Mutating a minibinder against a PadR family regulator

The target is a PadR family transcriptional regulator from Methanosarcinales.

Target sequence: MFSNEKWLREMRKGFLALVILRILAEEPTHGYGIIQKIKELTDNKWEPSPGSVYPILSKFEKMNYIKSKNIGNKKKIYTLTEEGEEILKFTNIQLEKMCKEIKILFGDIF

Starting binder: NEYRRLLRELYKEMQSPDHNHKRIKRIISALLKIVQKYEKVVNKKKEKAKENGDERSEFKYELIMNMYRFMMFILRRILERVEEEEEEEEERRN

All structures and binding verdicts here are computed, not measured.

1. Q: F59D and R69L alter helix 3 of the starting binder, which has no reliable pose on the target. Is this variant predicted to bind more strongly or more weakly? A: More weakly. Its placement is also uncertain, so contacts cannot explain why. The start remains the working design.

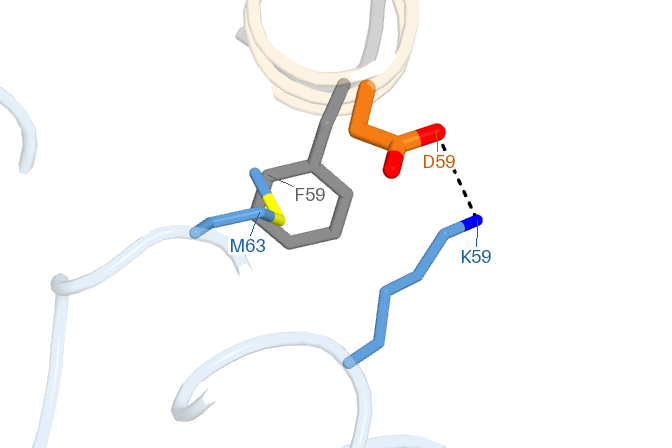
F59D near target K59 and M63, with the old binder overlaid on the new pose, the old side chain gray, the new orange and target residues blue. Here and below, any dashes link polar atoms that lie close in one sampled model; the text follows the consensus of the predictions, so the two can differ.

2. Q: R69Y replaces the same arginine, whose contacts are unknown. Does it hurt predicted binding? A: No, it is essentially neutral. The binder still has no dependable placement, and the mutation is dropped.

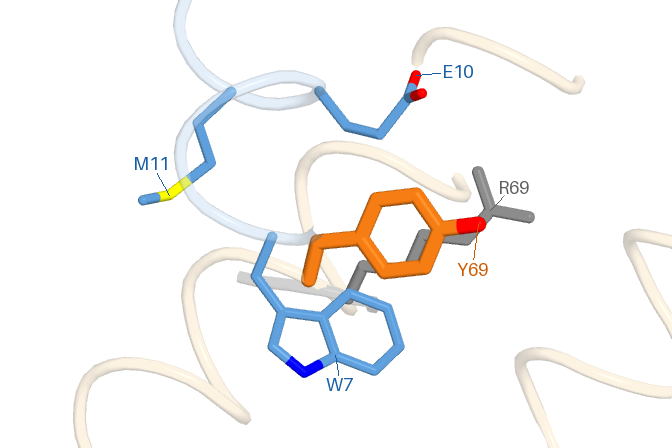
R69Y near target W7, E10 and M11.

3. Q: R56D reverses a charge in helix 3 of the still unplaced binder. Is it a predicted improvement? A: Yes, and it becomes the working design. A credible pose appears, with D56 hydrogen-bonded to target Y65. A short carboxylate probably suits that tyrosine better than a long, positive arginine does.

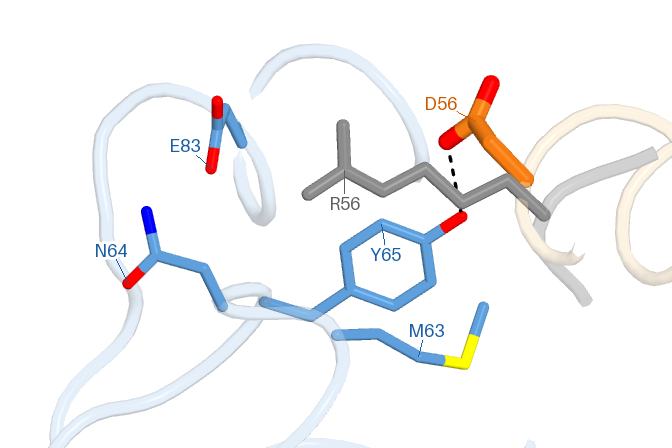
R56D near target M63, N64, Y65 and E83.

4. Q: Binder F70, in helix 3, nestles against target M11, F15, M98 and I102. Does F70Y improve predicted binding? A: No, it declines, and F70 stays. The pose becomes unreliable, perhaps because the added hydroxyl finds no partner in this greasy patch.

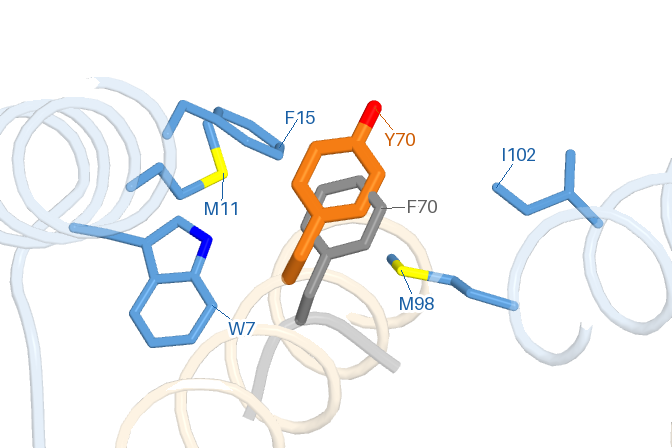
F70Y among target W7, M11, F15, M98 and I102.

5. Q: Binder L7, in helix 1, touches target E101, I104 and L105, while binder D56 bonds to target Y65. Do L7Q and D56S make a stronger or weaker predicted binder? A: A weaker one, so neither is kept. The pose turns uncertain. Poorer hydrophobic packing or a lost hydrogen bond could be responsible.

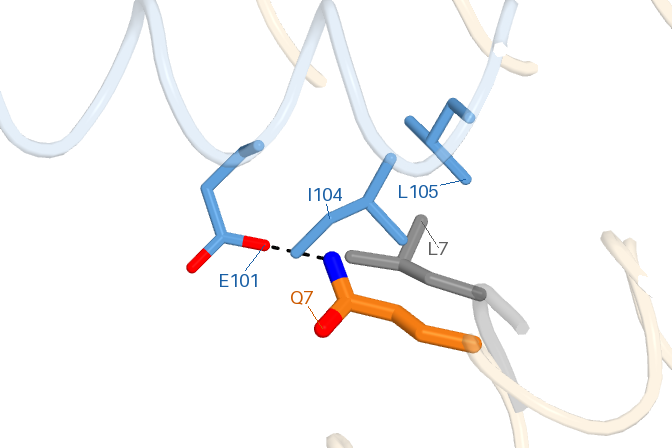
L7Q beside target E101, I104 and L105.

6. Q: Binder N66, in helix 3, rests on target G14 and hydrogen-bonds to its backbone. Does N66G hurt? A: Yes, predicted binding suffers badly, and N66 stays. No trustworthy pose remains. Glycine removes the contacting side chain and may also loosen the helix.

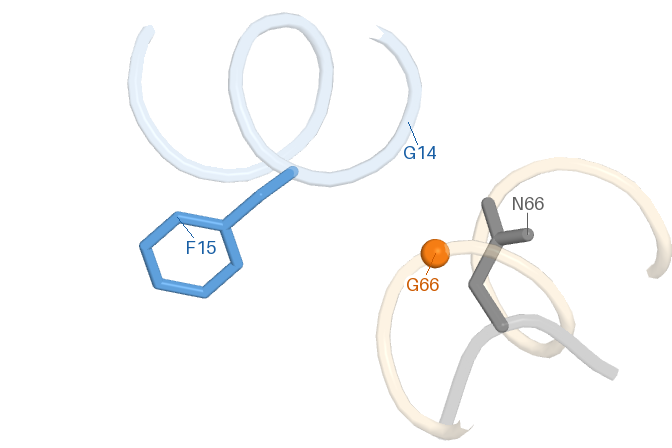
N66G beside target G14 and F15.

7. Q: Binder L10, in helix 1, leans on target L105. Is L10D an improvement on the working design? A: No, it is predicted to be on par and is not kept. The aspartate makes no consistent contact, but the binder also sits differently, so this does not show that the original arrangement tolerates a charge here.

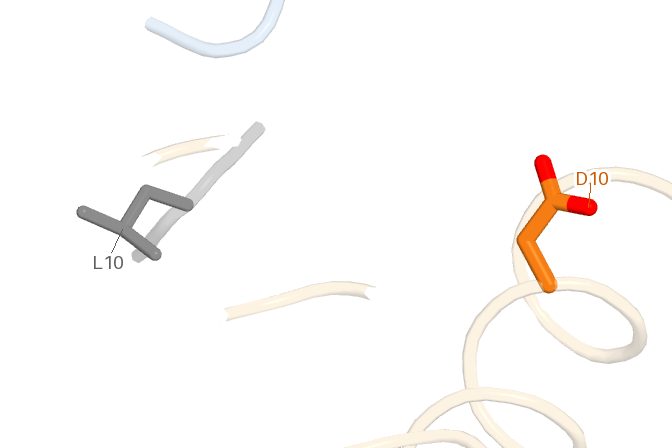
L10D, with the old binder overlaid on the new pose.

8. Q: Binder F59, in helix 3, lies among target A17, L21, F60, M63, Y65 and I87. Does F59P improve predicted binding? A: No, it falls sharply, and F59 stays. The binder can no longer be placed reliably. Proline probably both underfills the hydrophobic pocket and distorts the helix.

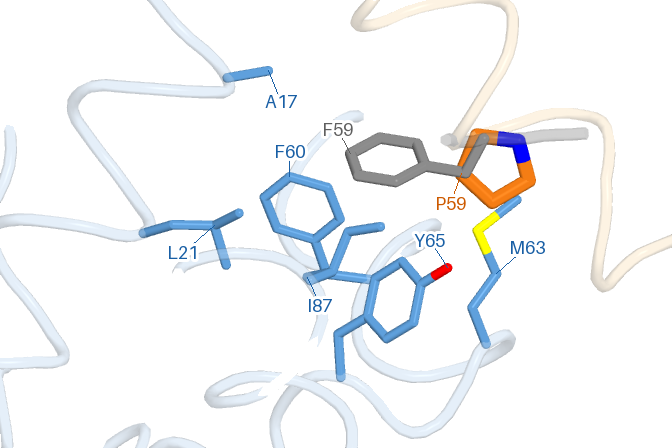
F59P among target A17, L21, F60, M63, Y65 and I87.

9. Q: Binder K60, in helix 3, lies against target I87 and F90. Is the K60R variant predicted to be stronger or weaker? A: Stronger, and it becomes the working design. Arginine keeps both partners, and its flat tip may suit the aromatic ring. Elsewhere, binder R4 gains target I104, while binder F70 loses target I102.

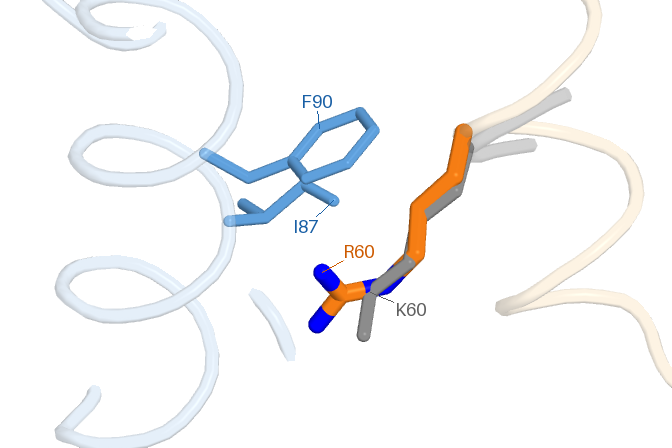
K60R beside target I87 and F90.

10. Q: In helix 3, M67 touches target F15, Q94, L95 and M98, and binder I74 touches target I102 and F106. Do M67L and I74M hurt? A: Yes, predicted binding suffers, and both are dropped. The new side chains lose target L95 and I102 respectively, and binder R4 loses target I104. Thinner packing is a plausible cause, though neither mutation can be singled out here.

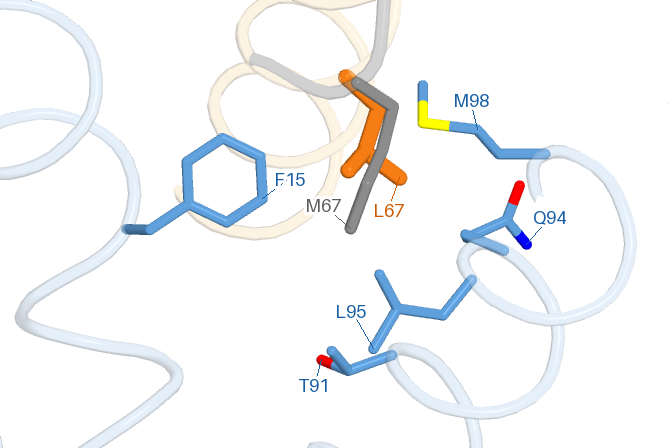
M67L among target F15, T91, Q94, L95 and M98.

11. Q: Binder R76, in helix 3, only grazes target W7. Is R76Q an improvement? A: No, predicted binding is level, and R76 stays. Glutamine is similarly peripheral, which may explain the tie, although binder R4 loses target I104 and binder F70 loses target F15.

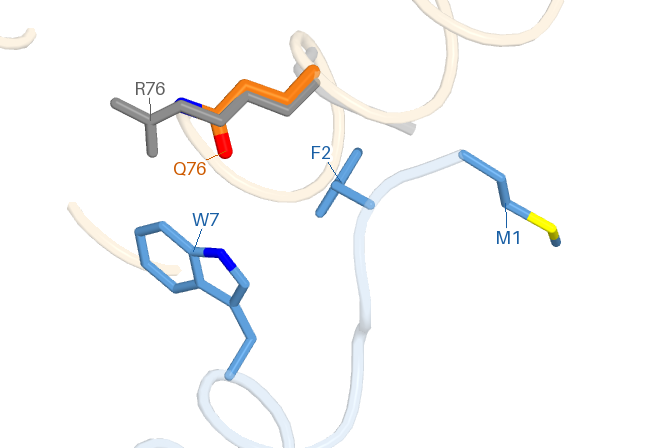
R76Q near target M1, F2 and W7.

12. Q: Binder R60 rests on target I87 and F90, and binder F70 on target M11, F15 and M98. Do R60V and F70S improve predicted binding? A: No, it drops steeply, and both are discarded. No convincing pose survives. Serine probably leaves a hydrophobic hollow unfilled, but the short valine may share the blame.

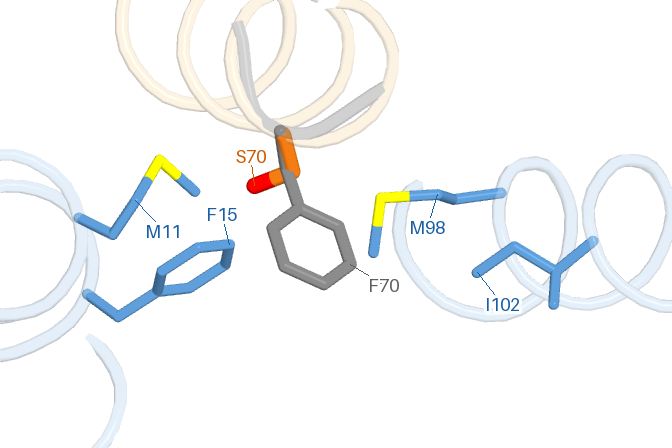
F70S overlaid on the earlier pose, near target M11, F15, M98 and I102.

13. Q: Binder L7 meets target E101, I104 and L105, while F73 in binder helix 3 meets target W7. Do L7Y and F73M strengthen or weaken predicted binding? A: They weaken it and are not kept. Both positions retain their partners, and M73 adds target E10. However, binder R4 and R8 lose target I104, and binder Y11 trades target L105 for I104. The bulkier Y7 may displace its neighbours, though F73M could also matter.

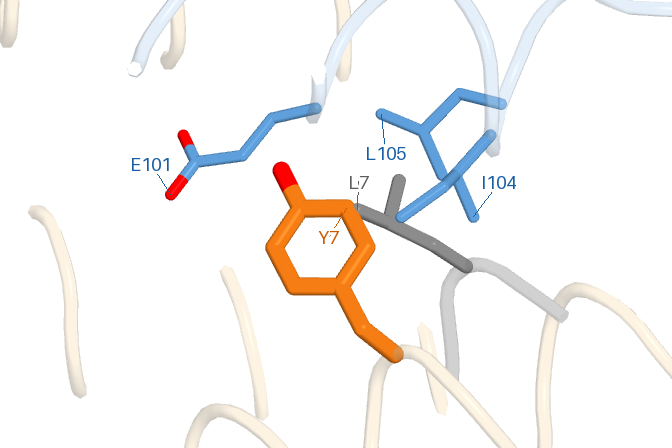
L7Y beside target E101, I104 and L105.

14. Q: Binder Y11, in helix 1, covers target L105, F106 and G107. Does Y11N hurt predicted binding? A: No, it helps greatly and joins the working design. Asparagine touches only target L105. Binder R69 gains target W7, and binder N66 loses its hydrogen bond to target G14. These contacts hardly explain the gain; perhaps a smaller residue lets the helices settle better.

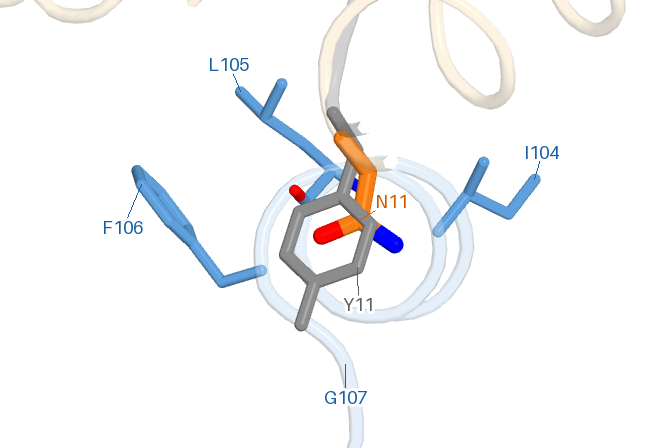
Y11N near target I104, L105, F106 and G107.

15. Q: In helix 3, F73 sits on target W7, while binder L75 has no lasting target contact. Are F73G and L75F together an improvement? A: Yes, a predicted improvement, and both are carried forward. G73 merely brushes target W7, as F75 does target L105. Binder Y3 gains a hydrogen bond to target E101, and binder M14 and F59 reach target L105 and L21 respectively. Binder R69 loses target W7, and binder I74 loses target I102. The benefit may lie in this wider adjustment, with neither mutation isolated.

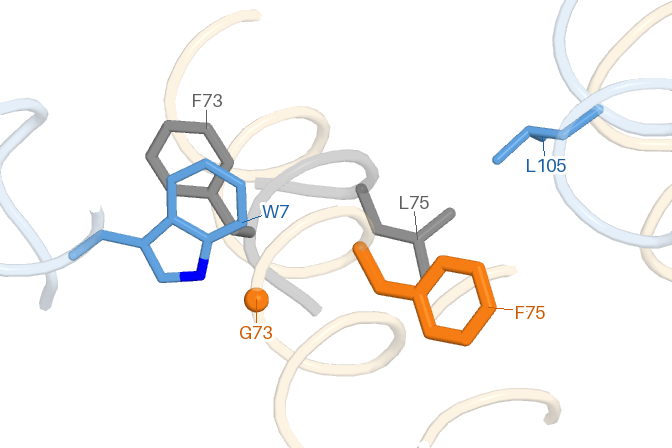
F73G and L75F with target W7 and L105.

16. Q: Binder R76 now has no regular partner on the target. Does R76Q improve predicted binding in this setting? A: No, it is on a par, and R76 stays. Glutamine reaches target M1, but a contact at the chain's end probably offers little.

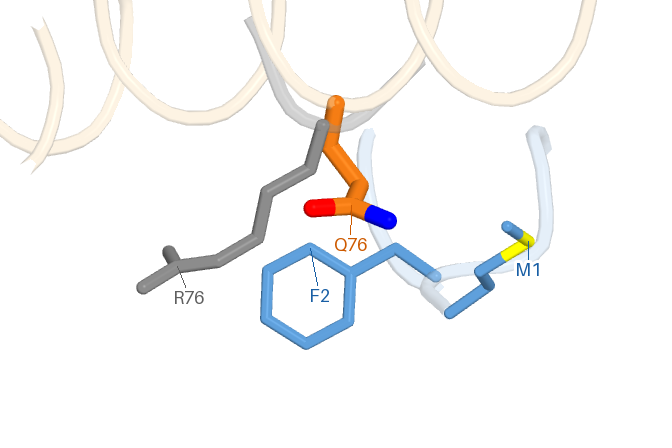
R76Q near target M1 and F2.

17. Q: Binder M67 still touches target F15, Q94, L95 and M98. Is M67L alone stronger or weaker? A: Neither; predicted binding is equivalent, and M67 stays. Leucine again loses target L95, and binder Y3 loses its bond to target E101. The tie points to I74M as the trouble in variant 10, although the background has changed.

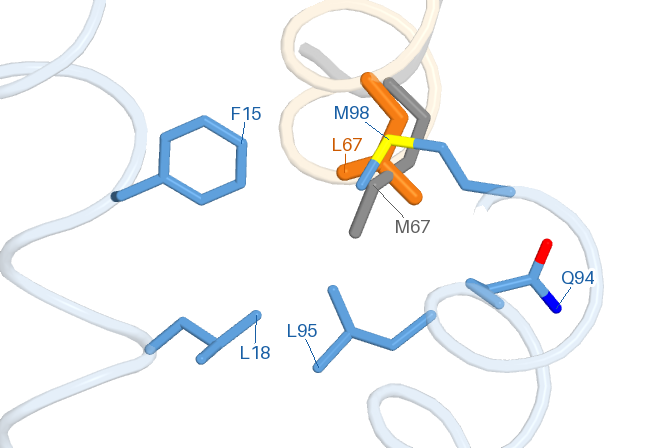
M67L among target F15, L18, Q94, L95 and M98.

18. Q: Binder R4, in helix 1, touches target I104, and binder L63, in helix 3, touches target L18, F90 and T91. Do R4I and L63V hurt predicted binding? A: No, they help, and both enter the working design. Those contacts persist, V63 adds target Q94, and binder I74 regains target I102, while binder L7 loses target I104. Isoleucine may better match its nonpolar partner, or the smaller valine may allow a closer fit.

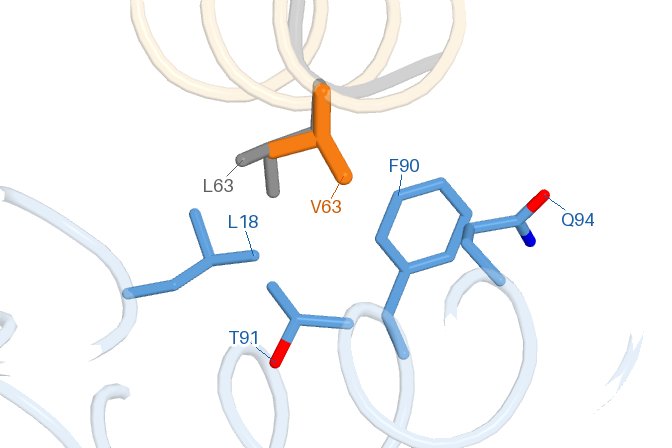
L63V among target L18, F90, T91 and Q94.

19. Q: Binder R77, in helix 3, hydrogen-bonds to target N4 and lies against target W7. Is R77Q an improvement? A: No, it is predicted to be comparable, and R77 stays. Glutamine keeps the hydrogen bond but loses the tryptophan contact, suggesting that this packing is dispensable.

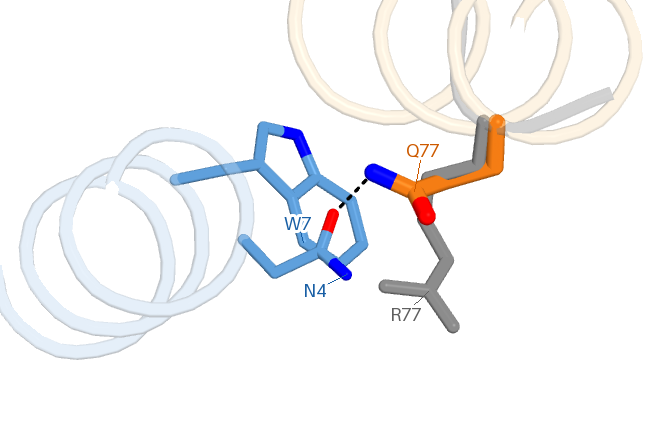
R77Q beside target N4 and W7.

The best design overall is variant 18, which carries R4I, Y11N, R56D, K60R, L63V, F73G and L75F and is predicted to bind far better than the start.

Final binder: NEYIRLLRELNKEMQSPDHNHKRIKRIISALLKIVQKYEKVVNKKKEKAKENGDEDSEFRYEVIMNMYRFMMGIFRRILERVEEEEEEEEERRN

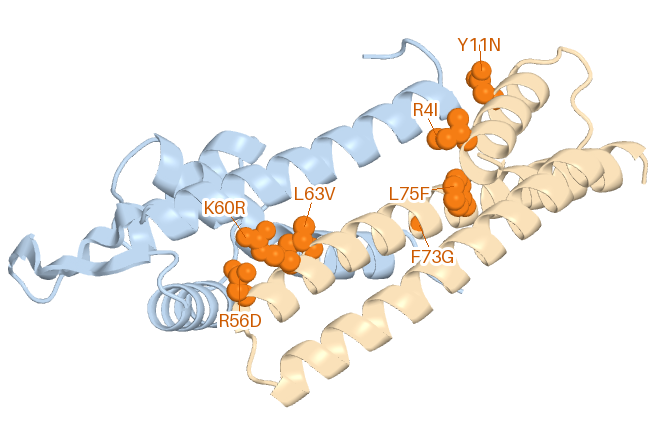
The final complex, with the target pale blue, the binder pale orange and mutated side chains as orange spheres.

What does this target want from a binder? The predictions favor a largely hydrophobic face on helix 3. Binder F59 fits among target A17, F60, Y65 and I87, and binder F70 against target W7, M11, F15, M98 and I102. Between them, position 63 accommodates valine and 67 either methionine or leucine, while farther along isoleucine seems the safer choice at 74. Polar residues complete this face: aspartate at 56 for target Y65, arginine at 60 over target I87 and F90, asparagine at 66 against target G14, and arginine or glutamine at 77 for target N4.

On helix 1, the favored design sets I4, L7, L10 and M14 against the target stretch from E101 to F106, and asparagine does far better than tyrosine at 11. The predictions argue against proline at 59, glycine at 66 and even an added hydroxyl at 70. Replacing binder L7 also looks risky, though it is only tested alongside other mutations. Extra contacts alone do not ensure a predicted gain, and a smaller side chain sometimes serves better.